# A nanobody against an AraC family transcriptional regulator

The site on this AraC family transcriptional regulator from Pseudomonadota poses a mixed chemical problem. Its helices display aliphatic and aromatic side chains among charged ones, so a binder has to cover oily surface without stranding charges away from water.

Target sequence: MLRVARALIDDPADARAIDAWAALACVSERTLSRRFVEETGFSFRVWRQRAKLMRALEMLAEGQAVTTIALDLGYATASGFIALFRRTFGEPPAAYRADVIDAGRVDP

Starting nanobody: QLQLVESGGGLVQAGGSMRLSCAASGTYDIANVGWHRQAPGKQRELVAKILLDTPIYDDSVKGRFTISRDNTKNTVYLQMNSLKVEDTAVYYCAARILLGGDAQYWGQGTQVTVSS

Every structure and effect here is computed, and none is confirmed by experiment. Numbering runs sequentially along each chain, following no antibody scheme. Each variant is made from and compared with the template, the best design so far.

## Y28->F

Predicted binding with Y28->F holds about level, and the template stays. Neither ring at this CDR1 position keeps steady contact with the target, which may explain why losing the hydroxyl matters little.

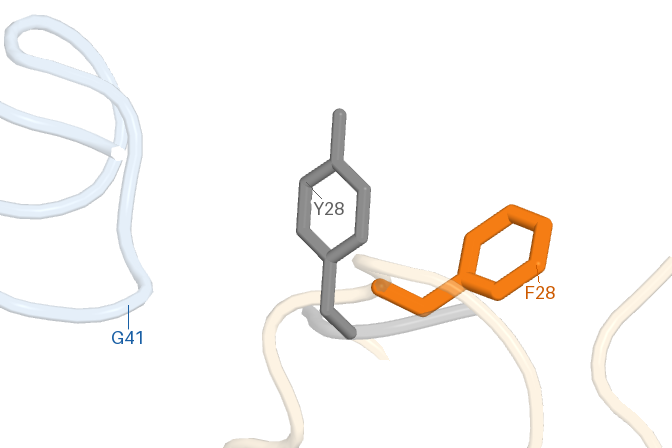
Y28->F near target G41, with the old side chain gray, the new one orange and the target blue. Dashes in these pictures mark polar contacts in a single prediction; the description keeps to bonds found in a majority of the models.

## L99->G

Compared with the template, the variant carrying L99->G shows a loss of predicted affinity. In CDR3, L99 lies against target R45, V46 and Q49, whereas the glycine variant cannot be placed reliably. Glycine presumably gives up that packing and loosens the loop.

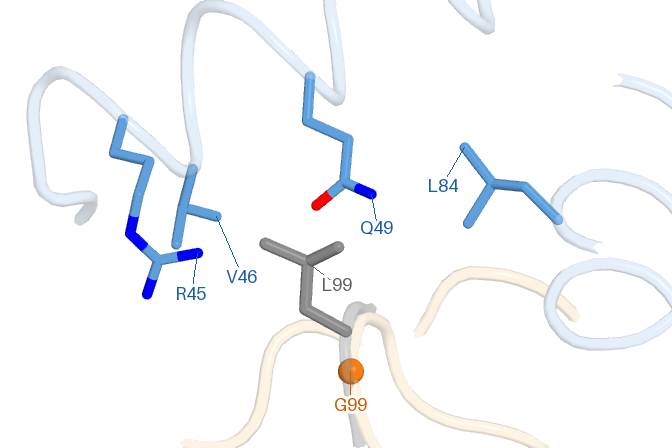
L99->G beside target R45, V46, Q49 and L84.

## L99->V

With L99->V, the modelled association deteriorates. No dependable arrangement replaces the leucine's contacts with target R45, V46 and Q49. Valine is also hydrophobic but is shorter and branches earlier, suggesting that reach or shape matters here.

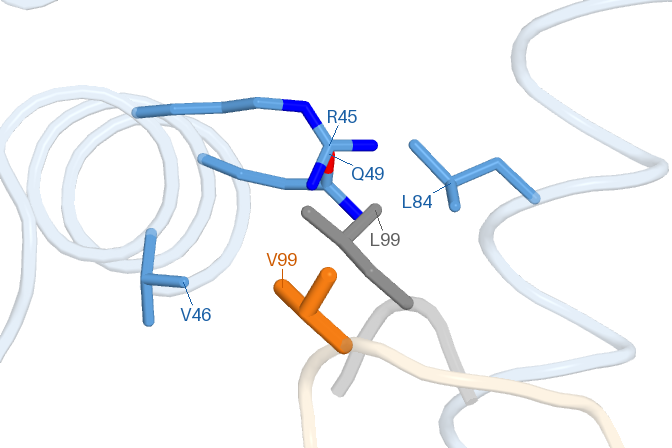
L99->V with target R45, V46, Q49 and L84.

## D53->E

For D53->E, the computed verdict is a gain. This CDR2 residue keeps its salt bridge to target R50 and now also rests against target M54. The extra methylene plausibly adds packing while letting the carboxylate meet the arginine more comfortably. This variant becomes the template.

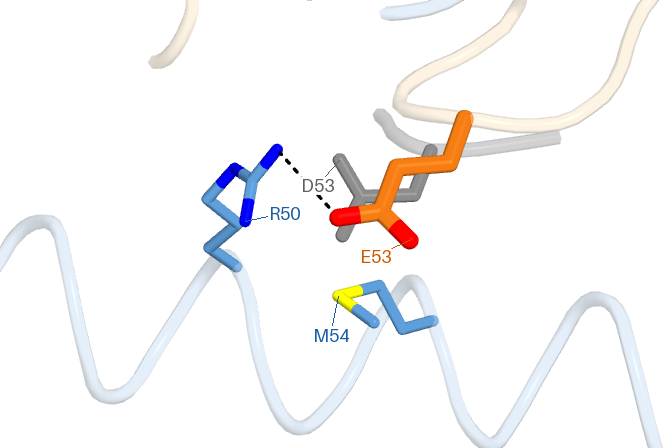
D53->E beside target R50 and M54.

## T54->V

Predicted binding with T54->V worsens sharply. In the template, T54 of CDR2 leans on target Y96; with valine, the binding geometry is uncertain. The two side chains are similar in size, so the hydroxyl may matter, although the contacts do not show how.

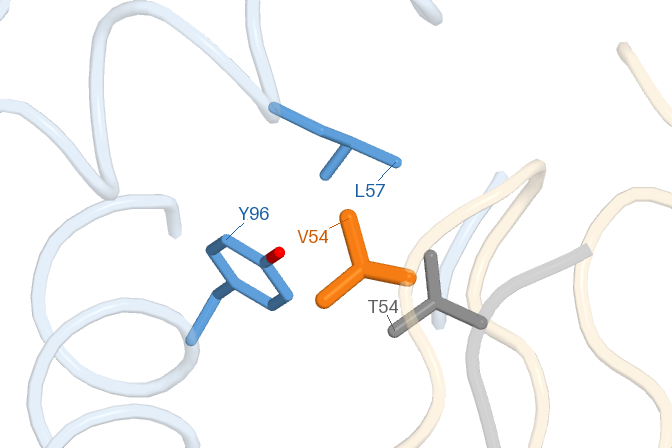
T54->V near target L57 and Y96.

## T54->M

The variant carrying T54->M shows a large loss of predicted affinity against the template. Threonine's contact with target Y96 again gives way to an unreliable placement. Methionine is longer than valine, but both lack a hydroxyl, hinting that this position needs a small polar residue.

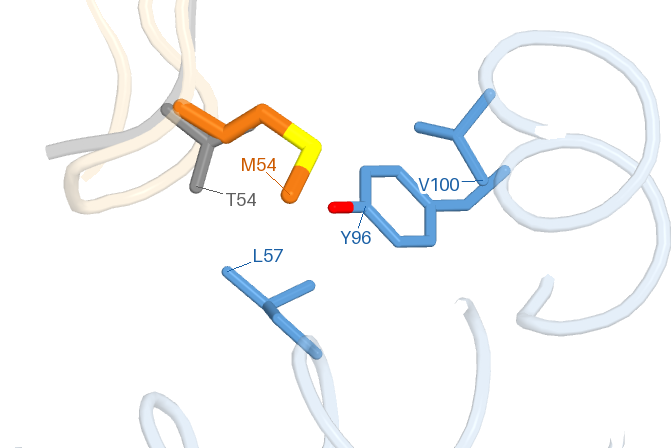
T54->M laid onto the template's pose, with target L57, Y96 and V100.

## L52->Y

With L52->Y, the modelled association deteriorates greatly. L52 of CDR2 nestles among target R50, L53, M54 and F89, and the tyrosine variant finds no convincing fit. A rigid phenol is probably too bulky or too polar for this largely hydrophobic spot.

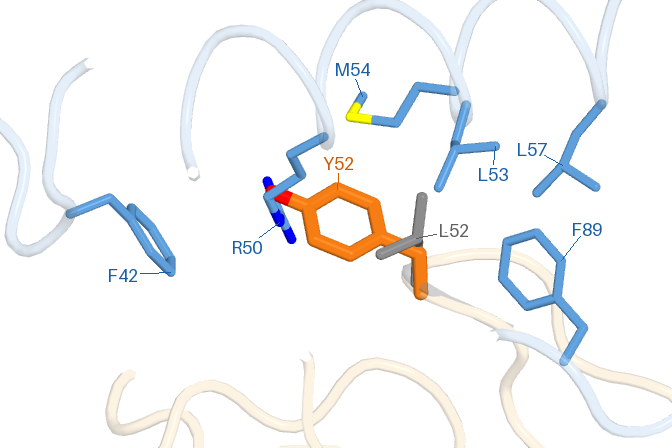
L52->Y laid onto the template's pose, among target R50, L53, M54 and F89.

## N32->M

For N32->M, the computed verdict is a large gain. In CDR1, asparagine touches target F89 and hydrogen bonds to its backbone. Methionine gives up the bond but keeps the packing, and binder L51 gains contact with target L57. A flexible nonpolar chain may suit the phenyl ring better, and it costs less to remove from water than an amide. This variant becomes the template, carrying both D53->E and N32->M.

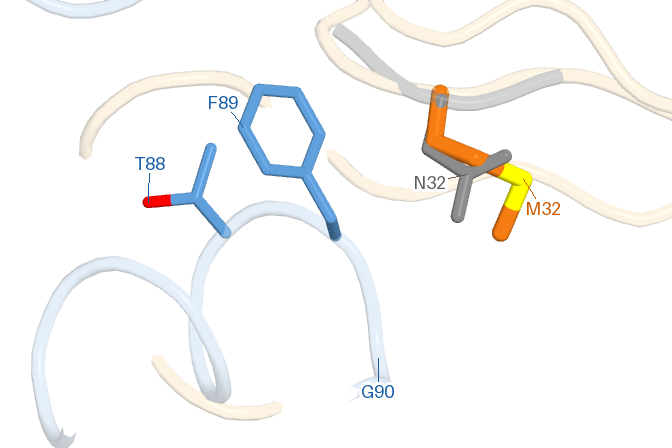
N32->M beside target T88, F89 and G90.

## L98->F

Predicted binding with L98->F worsens severely. In this template, L98 of CDR3 rests on target R50, while phenylalanine also reaches target L53, T88 and F89. Binder A31 gains contacts too, but binder L52 loses target L53, and the salt bridge to target R50 passes from binder E53 to binder D29. The ring seems to win its contacts at the expense of CDR2.

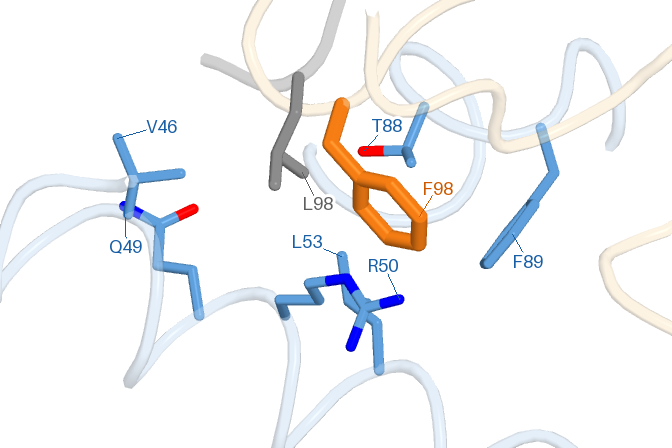
L98->F among target R50, L53, T88 and F89.

## G101->D

Relative to the template, the variant carrying G101->D shows essentially no change in predicted affinity and is not kept. This CDR3 glycine only grazes target R87, and aspartate makes no lasting contact. The added charge apparently finds no partner.

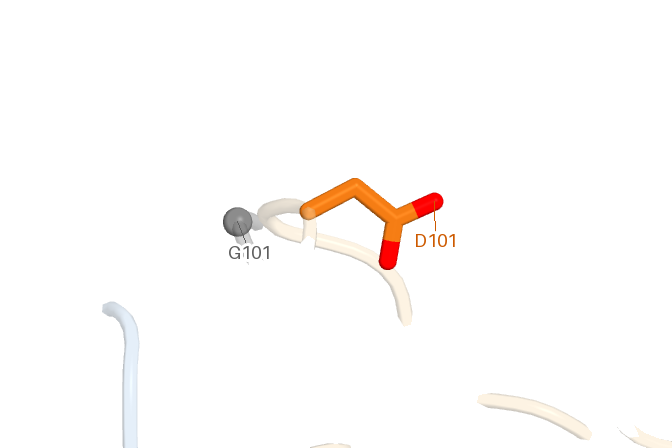
G101->D, with no target residue close enough to be drawn.

## R96->L

With R96->L, the modelled association deteriorates steeply. R96 of CDR3 hydrogen bonds to the backbone of target R87 and lies along target F89 and G90; the leucine variant has no well-defined placement. Leucine can neither donate that bond nor reach as far, and either deficit could contribute.

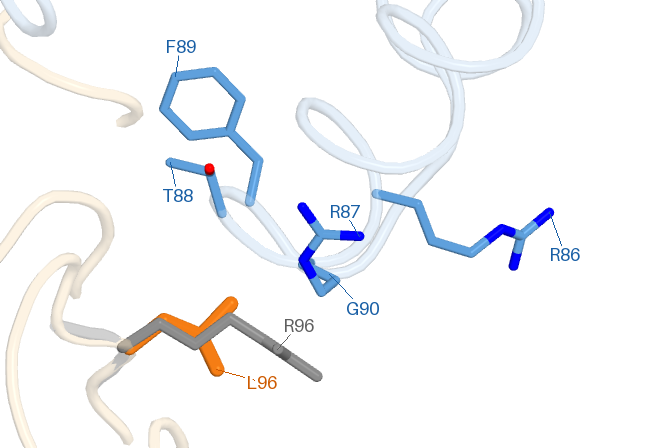
R96->L laid onto the template's pose, beside target R87, F89 and G90.

## E53->T

For E53->T, the computed verdict is a large loss. The salt bridge to target R50 disappears, and threonine merely brushes target R50 and M54, although binder L52 gains target L57. Together with the aspartate comparison, this suggests that both charge and length count here.

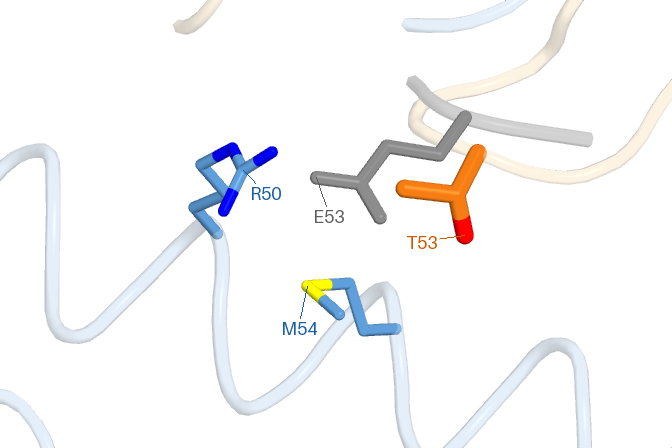
E53->T beside target R50 and M54.

## K49->S

Predicted binding with K49->S becomes much worse. K49 of CDR2 forms a salt bridge with target E91, whereas the serine variant cannot be positioned with confidence. Short, neutral serine presumably leaves that carboxylate unpaired.

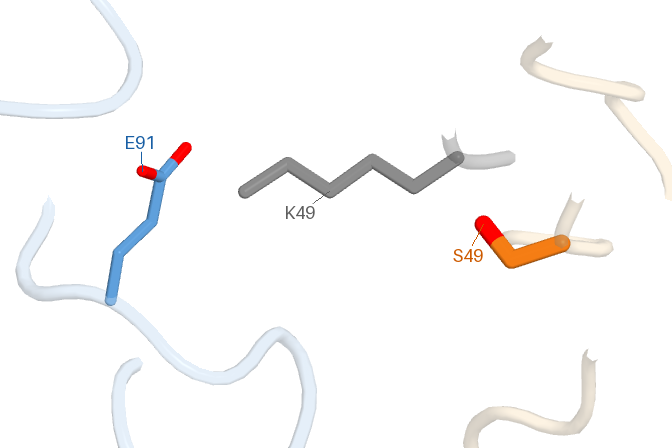
K49->S with target E91.

## L98->D

Against the template, the variant carrying L98->D shows a large loss of predicted affinity. Leucine's packing on target R50 is replaced by an uncertain binding mode. An acid might seem a natural partner for arginine, but binder E53 already fills that role, and position 98 probably needs nonpolar surface.

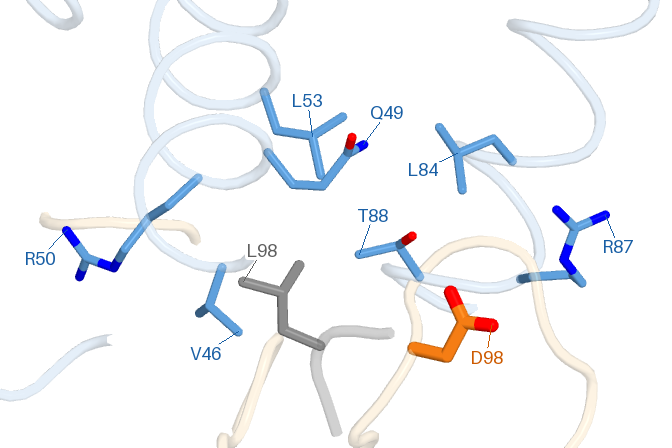
L98->D laid onto the template's pose, near target V46, R50, L53 and T88.

## L99->V on the current template

With L99->V, now alongside binder M32 and E53, the modelled association deteriorates sharply. Valine retains target V46 but loses target R45 and Q49, while binder L52 picks up target L57. This supports the inference that valine is too short to span the patch leucine covers.

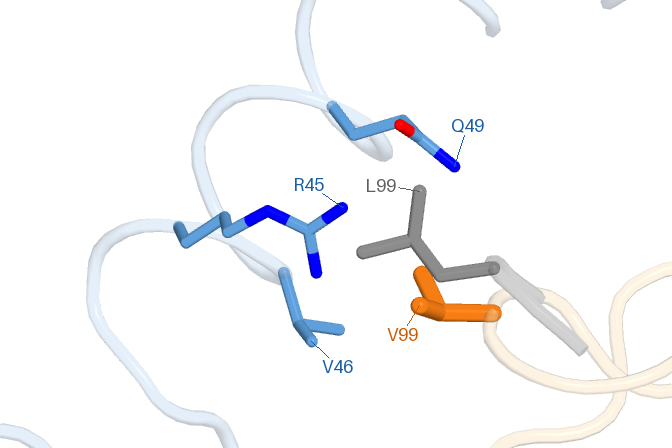
L99->V beside target R45, V46 and Q49.

## L99->Q

For L99->Q, the computed verdict is a loss. Of leucine's partners, glutamine keeps only target V46, and binder D102 parts from target R87. Glutamine has ample length, so leucine's nonpolar, branched tip appears to matter as well.

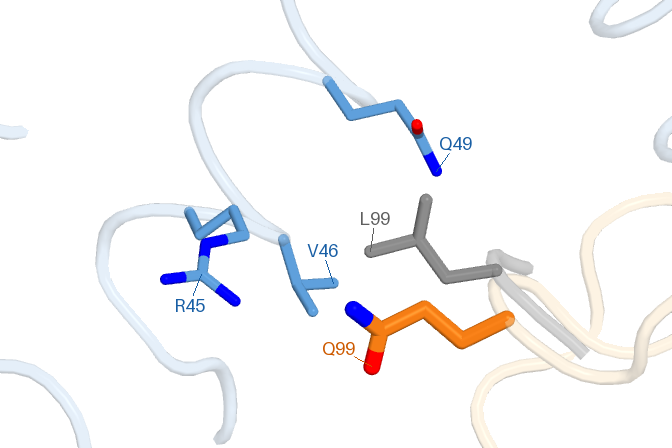
L99->Q beside target R45, V46 and Q49.

## L98->W

Predicted binding with L98->W worsens greatly. The indole spreads beyond target R50 onto target L53, M54, T88 and F89. Binder L52 loses target L53 and F89 while gaining L57. In CDR1, D29 trades target V46 for a salt bridge with target R50, and A31 meets target F89. Like phenylalanine, tryptophan seems to compete with binder L52 for the same surface.

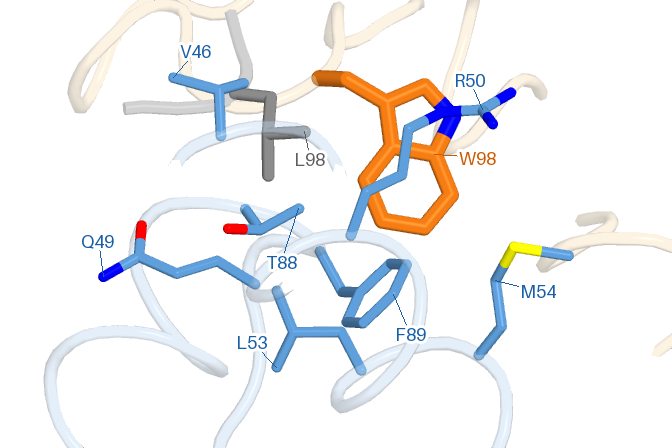
L98->W among target R50, L53, M54, T88 and F89.

## L98->Y

Compared with the template, the variant carrying L98->Y shows a loss of predicted affinity. Tyrosine keeps target R50 and adds target V46 and T88. However, target L57 passes from binder L51 to L52, and binder L99 loses target Q49. Again a ring appears to unsettle its neighbours, though the contacts do not establish why this one costs less.

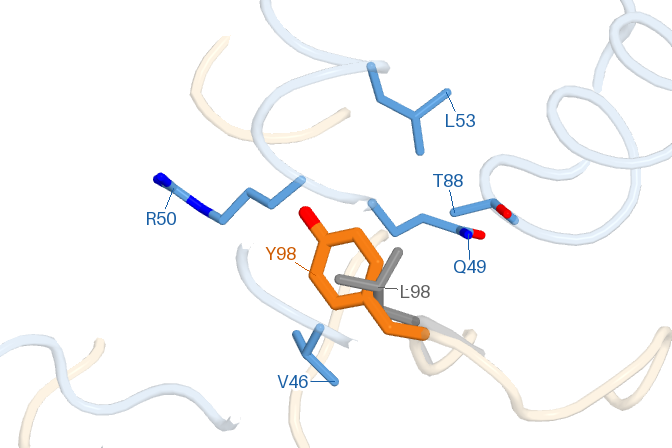
L98->Y among target V46, Q49, R50, L53 and T88.

## The design carrying N32->M and D53->E

The best design overall keeps only N32->M and D53->E. It is predicted to bind far better than the starting nanobody, with moderate confidence in the modelled interface.

Final sequence: QLQLVESGGGLVQAGGSMRLSCAASGTYDIAMVGWHRQAPGKQRELVAKILLETPIYDDSVKGRFTISRDNTKNTVYLQMNSLKVEDTAVYYCAARILLGGDAQYWGQGTQVTVSS

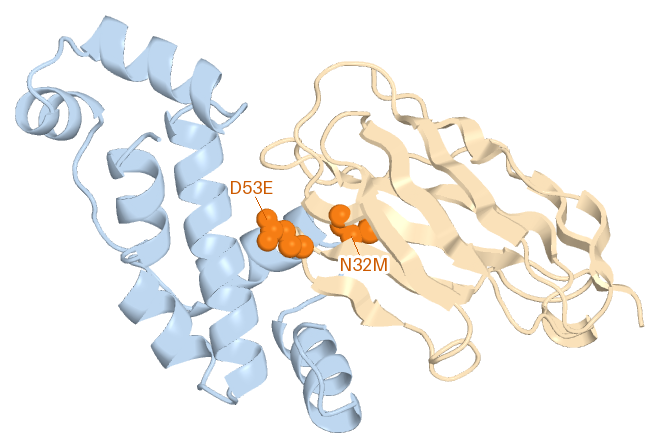
The whole final complex, with the target pale blue, the binder pale orange and the side chains from N32->M and D53->E as orange spheres.

## What this target wants from a binder

The predictions favor nonpolar side chains of moderate size over the hydrophobic surface: methionine at binder position 32 against target F89, and leucine at 52 among target L53, M54 and F89. In CDR3, they favor leucine at 98 against target R50 and at 99 across target R45, V46 and Q49. Binder L51 and I56 help cover target Y96, though no variant tests them.

Around this packing, the predictions favor specific polar partners. These are glutamate at binder position 53 for target R50, lysine at 49 for target E91, arginine at 96 for the backbone of target R87, and threonine at 54 beside target Y96. Binder positions 28 and 101 each tolerate the one swap tried.

The changes predicted to be worth avoiding are removal of those polar groups, a shorter or polar residue at 99, an acid at 98, and aromatic bulk at 52 or 98. At 98, a ring touches more of the target yet lowers predicted affinity, probably because it disturbs neighbours that already fit.